The target was a nitroreductase domain-containing protein from Flavobacteriales.

Target sequence: MAMSLLQLAQKRHSPRAFNGTPLAWDDLANGFEAARLSSSSYNNQPWRFVVALRGEAGFDALLGTANPSNRTWMKDAGAIVGVMSSKILQKTGEKDHAAMLGVGMAVGAMELAFVESGLASMQAGGFDRKAFVELLQLPDHIAPLSLLAVGRLPDGQGHTAKDRMAMADIAFKVGDTIR

Starting nanobody, numbered sequentially along the chain: QVQLVESGGGLVQPGGSLRLSCAASGFSLSSKSFALVGWFRQAPGQGLEAVAAIFTSVGITYYADSVKGRFTISRDNSKNTLYLQMNSLRAEDTAVYYCAAVKSLLLPNDPESNYWGQGTLVTVSS

Co-folded model of the target and the binder:
Amino acid sequence: MAMSLLQLAQKRHSPRAFNGTPLAWDDLANGFEAARLSSSSYNNQPWRFVVALRGEAGFDALLGTANPSNRTWMKDAGAIVGVMSSKILQKTGEKDHAAMLGVGMAVGAMELAFVESGLASMQAGGFDRKAFVELLQLPDHIAPLSLLAVGRLPDGQGHTAKDRMAMADIAFKVGDTIR
Amino acid sequence: QVQLVESGGGLVQPGGSLRLSCAASGFSLSSKSFALVGWFRQAPGQGLEAVAAIFTSVGITYYADSVKGRFTISRDNSKNTLYLQMNSLRAEDTAVYYCAAVKSLLLPNDPESNYWGQGTLVTVSS
């Protein structure tokens, strides 16, 4: 029986380590499909992804942009995804003020699809954005947001549920005191 | 105009060493307008293989698994020259070796985005 959306969300966690197993494009395809189908303001679809698979030179290049603390766990991933956003509306060239919201929704869907495929993933925000832009020669309207490491977990790696704020602390009816 | 000229190839016995040189002109090998500078090779009947590279913006070197521990890439900025020191050579290292400057990791094989030398032949044979 396939897992429900809530079951996938309950299973998803940020791993403490990966096991170094290489991944192929086909292992990631459902994650990218889930991201592609995400909603966005004006259907602008601002998300952009580059993929470097373990064993390719590009993997070492993207890993090299991560700060040292992030390299310690990212080095054993099966793939690194460069997560990027368009800054502009495709139709007008004006600023897409909702671009990061759209990319966040797409990555959220992607991560759940990875869980469904038996993979774990974790984003790193600590990386050299200038080096990233230079390595890829990104056009001015595309900005890097994170490195997303994807891989398989070591055998026996446990999952301790993170503390979550109560439902009442994150969802309020209009008129309630927001804290 | 960008130009890359390889030298240093030749015939060598298994276990021997060679040092390849690649003189660059028209750009600096340390320029961050190129994502990498490096060495590629093509053996008879085989596809092109990346051997060793320097990722210019992060200063990290890459080596193919088949050459790790035996080959060393380096550059001399004062001479604008890229080197490949090849030690403990094996018959399977026989190939034409090309020096390249690759503009973007998004288009690594696009001939209009990349600059290649004409190649230098390395033959490893008894």

Every structure and binding effect described here was computed, and none was measured.

The first variant, Lys32Pro/Lys103Pro, changed the nanobody's CDR1 and CDR3 loops. Lys32 lay against the target's Glu134 and made a backbone hydrogen bond to its Gln137, while Lys103 only grazed target Leu135 and Gln137. The pair was predicted to make the binder less sticky, so the starting design remained the parent. The variant had no reliable binding pose. Proline restricts the backbone and removes its amide hydrogen, so either substitution may have distorted its loop.

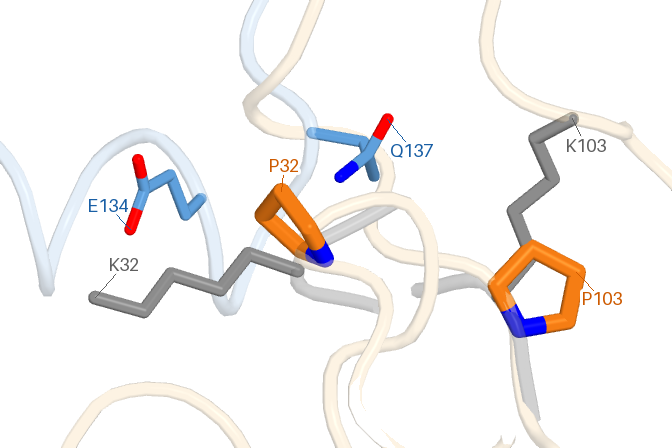
Lys32Pro/Lys103Pro laid onto the parent's pose near Glu134 and Gln137, with old side chains in gray, new ones in orange and target residues in blue. In every panel, a dashed line is a polar contact in that particular model; the text counts only contacts that most of the models share.

Ser33Arg/Ser57Ile replaced two serines. Ser33 in CDR1 scarcely reached target Gln137, whereas Ser57 in CDR2 sat against Ala131 and Leu135 on a target helix and hydrogen-bonded to the neighboring Glu134. This variant brought a predicted loss of affinity, and its placement was uncertain. Isoleucine is bulkier than serine and has no hydroxyl to offer Glu134, which is a plausible cause, although the two substitutions were not separated.

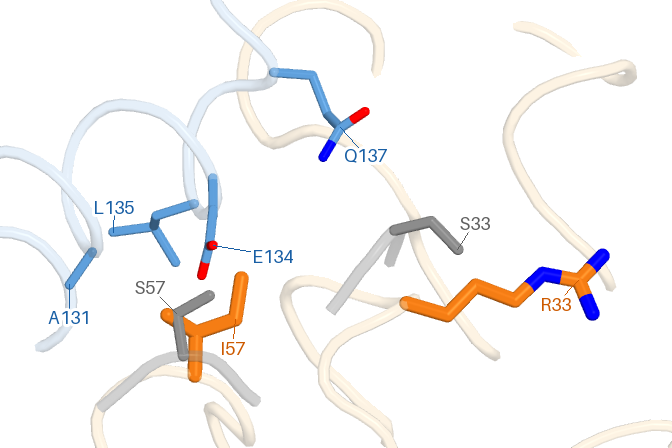
Ser33Arg/Ser57Ile with target Ala131, Glu134, Leu135 and Gln137.

Ala35Leu/Lys103Leu put leucine in place of a CDR1 alanine that rested on target Leu135 and of the CDR3 lysine at the edge of the same patch. Together, the changes lowered the binder's predicted affinity. No dependable pose emerged. Extra hydrophobic surface helps only if it fits, and position 35 may have had too little room for a leucine.

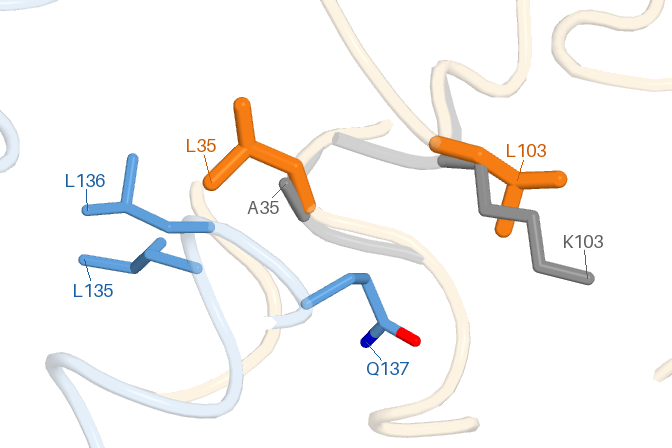
Ala35Leu/Lys103Leu laid onto the parent's pose, beside target Leu135, Leu136 and Gln137.

Next came Tyr62Phe/Leu105Val/Leu106Gly. Tyr62 in CDR2 touched target Ala57. In CDR3, Leu105 met target Leu135 through both packing and a hydrogen bond between the two backbones, and Leu106 nestled against target Val50 and Leu136. In the modelled complex, this variant bound less favorably than the parent, and its contacts could not be assigned. Shortening one leucine and deleting the other's side chain probably removed useful hydrophobic surface, though the lost tyrosine hydroxyl could also have mattered.

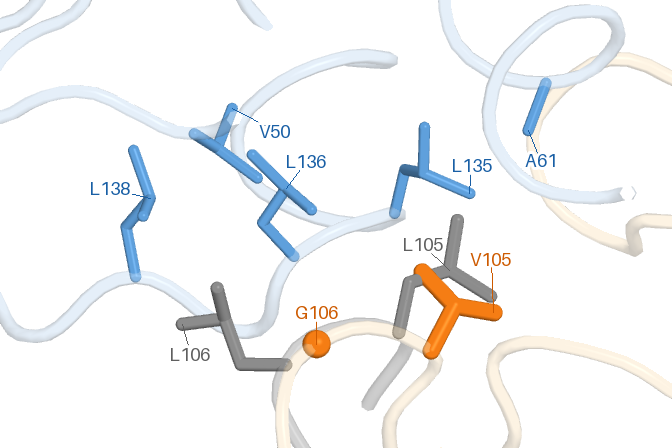
Leu105Val and Leu106Gly among target Val50, Ala61, Leu135, Leu136 and Leu138.

Phe55Leu/Ile60Ser/Leu106Tyr altered three hydrophobic residues. In CDR2, Phe55 spread across target Ala57, Asp60, Ala61 and Leu135, and Ile60 covered target Gly64. Leu106 supplied the CDR3 contact with target Val50 and Leu136. The predicted outcome was a loss of affinity, again without a trustworthy pose. Leucine may have covered the helix less well than a flat ring did, or tyrosine may have been too large for the spot that Leu106 filled.

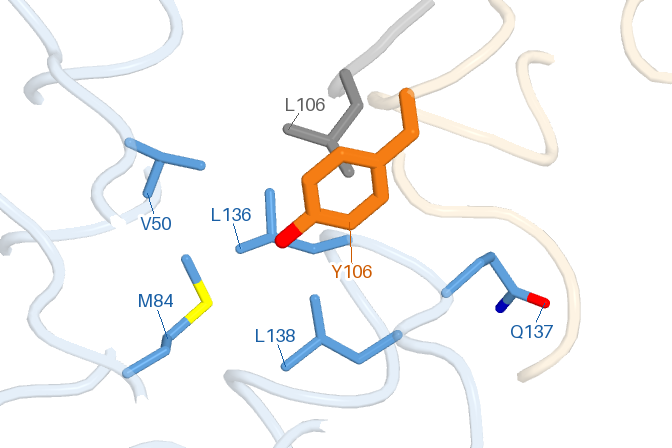
Leu106Tyr laid onto the parent's pose, near target Val50, Met84, Leu136, Gln137 and Leu138.

Ile60Tyr/Leu105Ile enlarged the residue over target Gly64 and swapped the leucine on target Leu135 for its isomer. The computed effect on binding was unfavorable, and the binder's position was left unclear. Isoleucine branches closer to the backbone than leucine does, which could be awkward where the two main chains pair up. A large ring at binder position 60 might also have crowded the target helix.

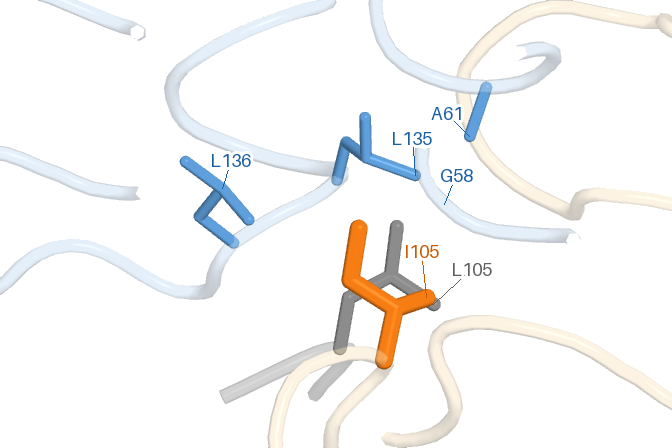
Leu105Ile with target Gly58, Ala61, Leu135 and Leu136.

Ser33Arg/Ile60Asn revisited the serine that brushed target Gln137 and the isoleucine over target Gly64. The pair made the binder stickier in the prediction, and this variant became the parent. Arg33 still only skimmed Gln137, but Asn60 hydrogen-bonded to the backbone of target Asp60. Elsewhere, binder Tyr62 gained contact with target Glu56, and binder Phe55 lost its contact with target Leu135. A glycine leaves the nearby helix backbone exposed, so a short polar side chain plausibly suited this spot, although a contribution from Arg33 could not be excluded.

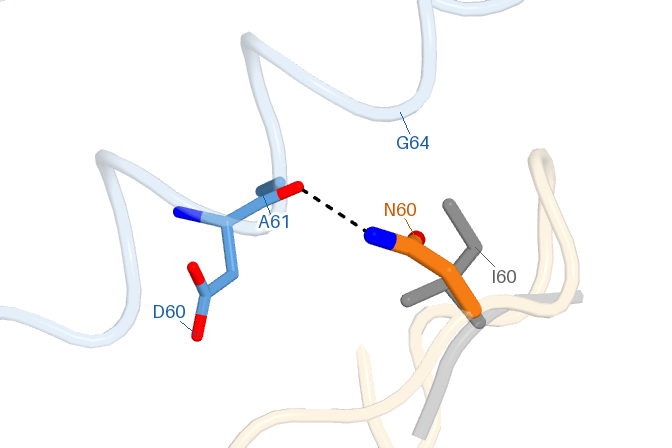
Ile60Asn facing target Asp60, Ala61 and Gly64.

Asn60Leu/Tyr62Leu replaced that hydrogen-bonding asparagine along with the tyrosine, which now lay across target Glu56, Ala57 and Asp60. The variant showed a large predicted drop in affinity and could not be placed with confidence. A leucine side chain cannot donate a hydrogen bond or match the broad face of an aromatic ring, so both changes may have cost something.

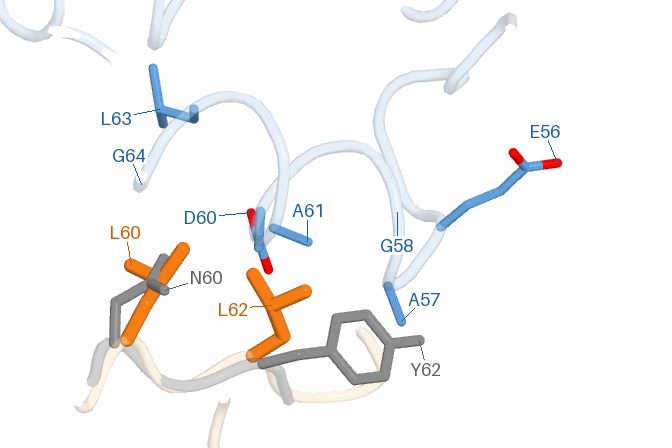
Asn60Leu/Tyr62Leu laid onto the parent's pose, with target residues including Glu56, Ala57, Asp60 and Gly64.

Lys32Ile/Arg33Gln/Asn60Phe was built on the same parent, in which Lys32 leaned on target Glu134, Arg33 lightly touched target Gln137, and Asn60 bonded to the target backbone. These changes sharply decreased the binder's predicted affinity. There was no credible pose to inspect, but phenylalanine, like tyrosine and leucine before it, lacked the compact hydrogen-bond donor that position 60 seemed to prefer. The CDR1 substitutions may have added to the loss.

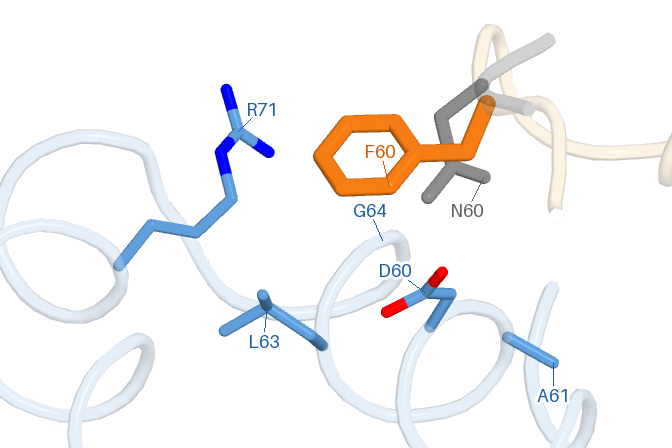
Asn60Phe with target Asp60, Ala61, Leu63, Gly64 and Arg71.

Arg33Ser/Gly59Asp/Asn60Thr restored the original serine near target Gln137, added an acid at a CDR2 glycine with no lasting target contact, and exchanged the asparagine on target Asp60 for threonine. In the modelled complex, the variant bound far more favorably than the parent, and all three substitutions were carried forward.

Asp59 formed a salt bridge with target Arg71. Thr60 kept the hydrogen bond to the Asp60 backbone and also pressed against target Gly64. Ser33 stayed at the margin, and binder Phe55 regained target Leu135. With both a hydroxyl and a methyl group, threonine appeared to combine the jobs that asparagine and isoleucine had done separately. The gain, however, belonged to the three substitutions as a set.

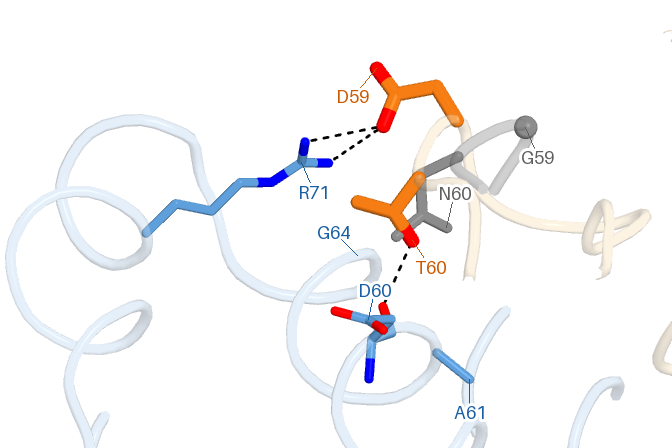
Gly59Asp and Asn60Thr with target Asp60, Ala61, Gly64 and Arg71.

Pro108Leu/Glu112Gly changed two CDR3 residues, neither of which touched the target consistently. The computed effect on binding was favorable, making this the new parent. Leu108 only just reached target Gly58, and Gly112 made no steady contact, so their own contacts explained little. However, binder Lys32 recovered its backbone hydrogen bond to target Gln137, and binder Leu105 now also rested on target Ala61. Removing a proline and adding a glycine may have let the loop settle more closely onto the surface.

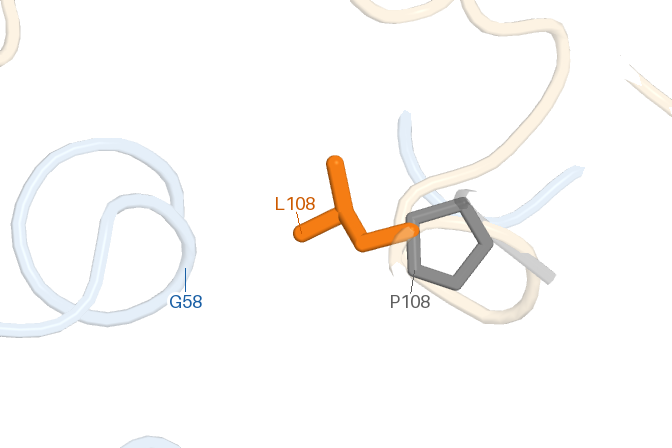
Pro108Leu near target Gly58.

Asp59Gln/Ser104Leu/Leu105Tyr followed. Asp59 paired with target Arg71, and Ser104 hydrogen-bonded to the backbone of target Leu136 while touching Gln137. Leu105 sat among target Ala61, Leu135 and Leu136, with its backbone bonded to that of Leu135. The predicted outcome was a large loss of affinity.

Neither Gln59 nor Leu104 held a steady contact, and Tyr105 kept only the packing against Leu136, although binder Ser33 picked up a backbone hydrogen bond to target Gln137. The larger side chains probably kept CDR3 from lying close enough to bond with the end of the target helix.

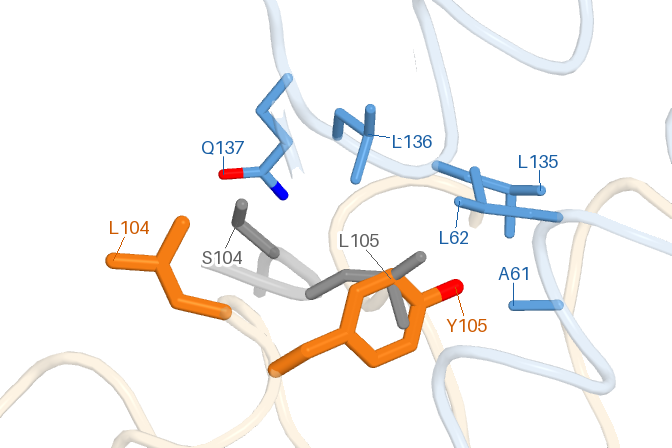
Ser104Leu and Leu105Tyr with target Ala61, Leu62, Leu135, Leu136 and Gln137.

Ala35Met/Ser57Ile enlarged two small residues that both touched target Leu135, with Ser57 also contacting Ala131 and bonding to Glu134. The pair was predicted to leave the binder far less sticky, and no reliable pose was found. Each position had been enlarged in an earlier variant that also fell behind its parent, suggesting that the binder had little spare room against this helix.

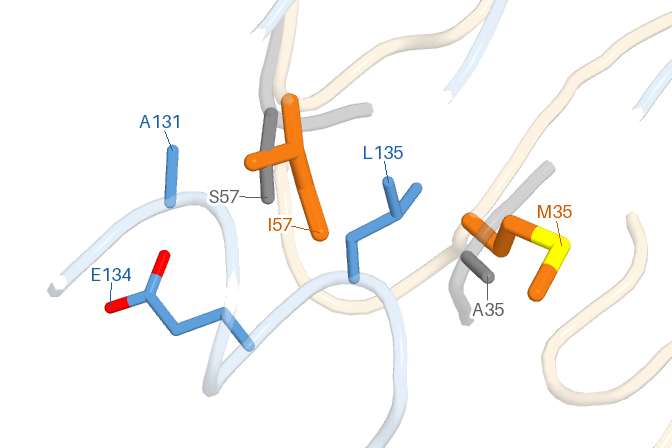
Ala35Met/Ser57Ile with target Ala131, Glu134 and Leu135.

Ser104Arg/Leu105Ile returned to the two CDR3 residues that hydrogen-bonded to the target backbone at Leu136 and Leu135. This variant gave a steep fall in predicted affinity. Arg104 merely brushed target Gln137, and Ile105 touched Leu135 without the backbone bond. The effect spread, as binder Lys32 lost its bond to Gln137 and binder Leu106 came away from Leu136. The serine and leucine together appeared to hold the loop in a position on which other contacts depended.

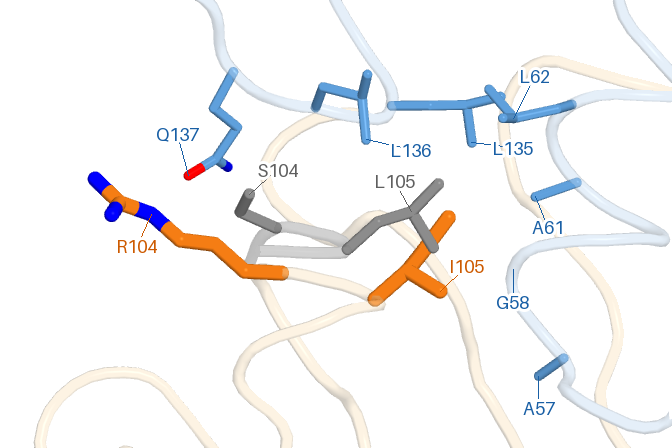
Ser104Arg/Leu105Ile with target residues including Ala61, Leu135, Leu136 and Gln137.

Asp59Ser/Thr61Ile replaced the salt-bridge partner of target Arg71 and a CDR2 threonine that hardly touched target Asp60. The changes left the binder's predicted affinity about the same, and the parent was kept. Ser59 made only slight contact with Arg71, and Ile61 remained as peripheral as the threonine. The salt bridge may therefore have been worth little, as is common for charge pairs exposed to water, unless Ile61 made up for its loss.

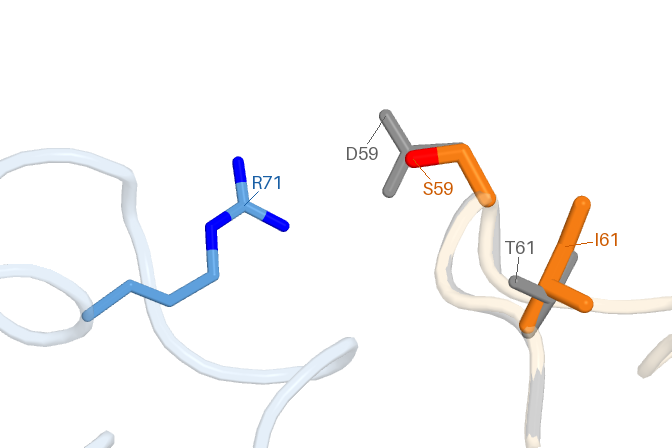
Asp59Ser/Thr61Ile near target Arg71.

The best design overall was the parent established by Pro108Leu/Glu112Gly. It differed from the start by Gly59Asp/Ile60Thr/Pro108Leu/Glu112Gly, had a confidently modelled interface, and was predicted to bind far better.

Final sequence: QVQLVESGGGLVQPGGSLRLSCAASGFSLSSKSFALVGWFRQAPGQGLEAVAAIFTSVDTTYYADSVKGRFTISRDNSKNTLYLQMNSLRAEDTAVYYCAAVKSLLLLNDPGSNYWGQGTLVTVSS

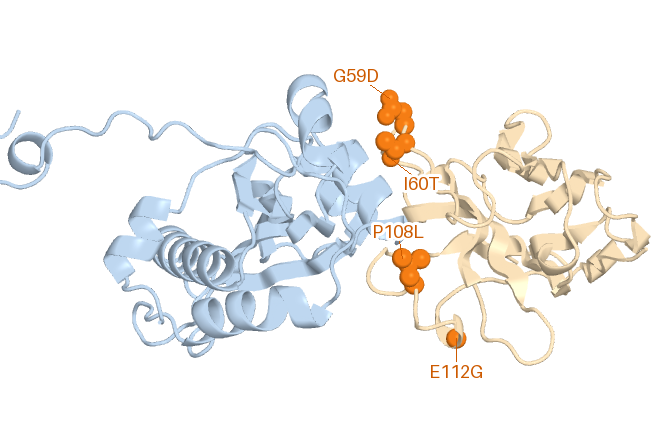
The whole final complex, with the target in pale blue, the binder in pale orange and the side chains that differ from the start as orange spheres.

The predictions favored a binder that fitted closely against two helical stretches of this target. Around target Ala131 to Gln137, that meant small binder residues at Ala35 and Ser57, a serine at 104 to hydrogen-bond with the target backbone, and leucines at 105 and 106 to cover the hydrophobic patch, with Lys32 adding a backbone hydrogen bond. Along target Ala57 to Thr65, they favored aromatic binder residues at Phe55 and Tyr62 and a short hydrogen-bond donor at position 60, with threonine in the best design. Leu108 and Gly112 helped as a pair, probably indirectly, while the charge at binder position 59 looked optional.

Because every variant combined substitutions, the cautions apply to patterns more firmly than to single residues. The predictions went against added bulk at binder positions 35, 57 and 104, leucine or aromatic rings at 60, prolines at 32 and 103, and every variant that replaced Leu105 or Leu106, even with a side chain as similar as isoleucine at 105.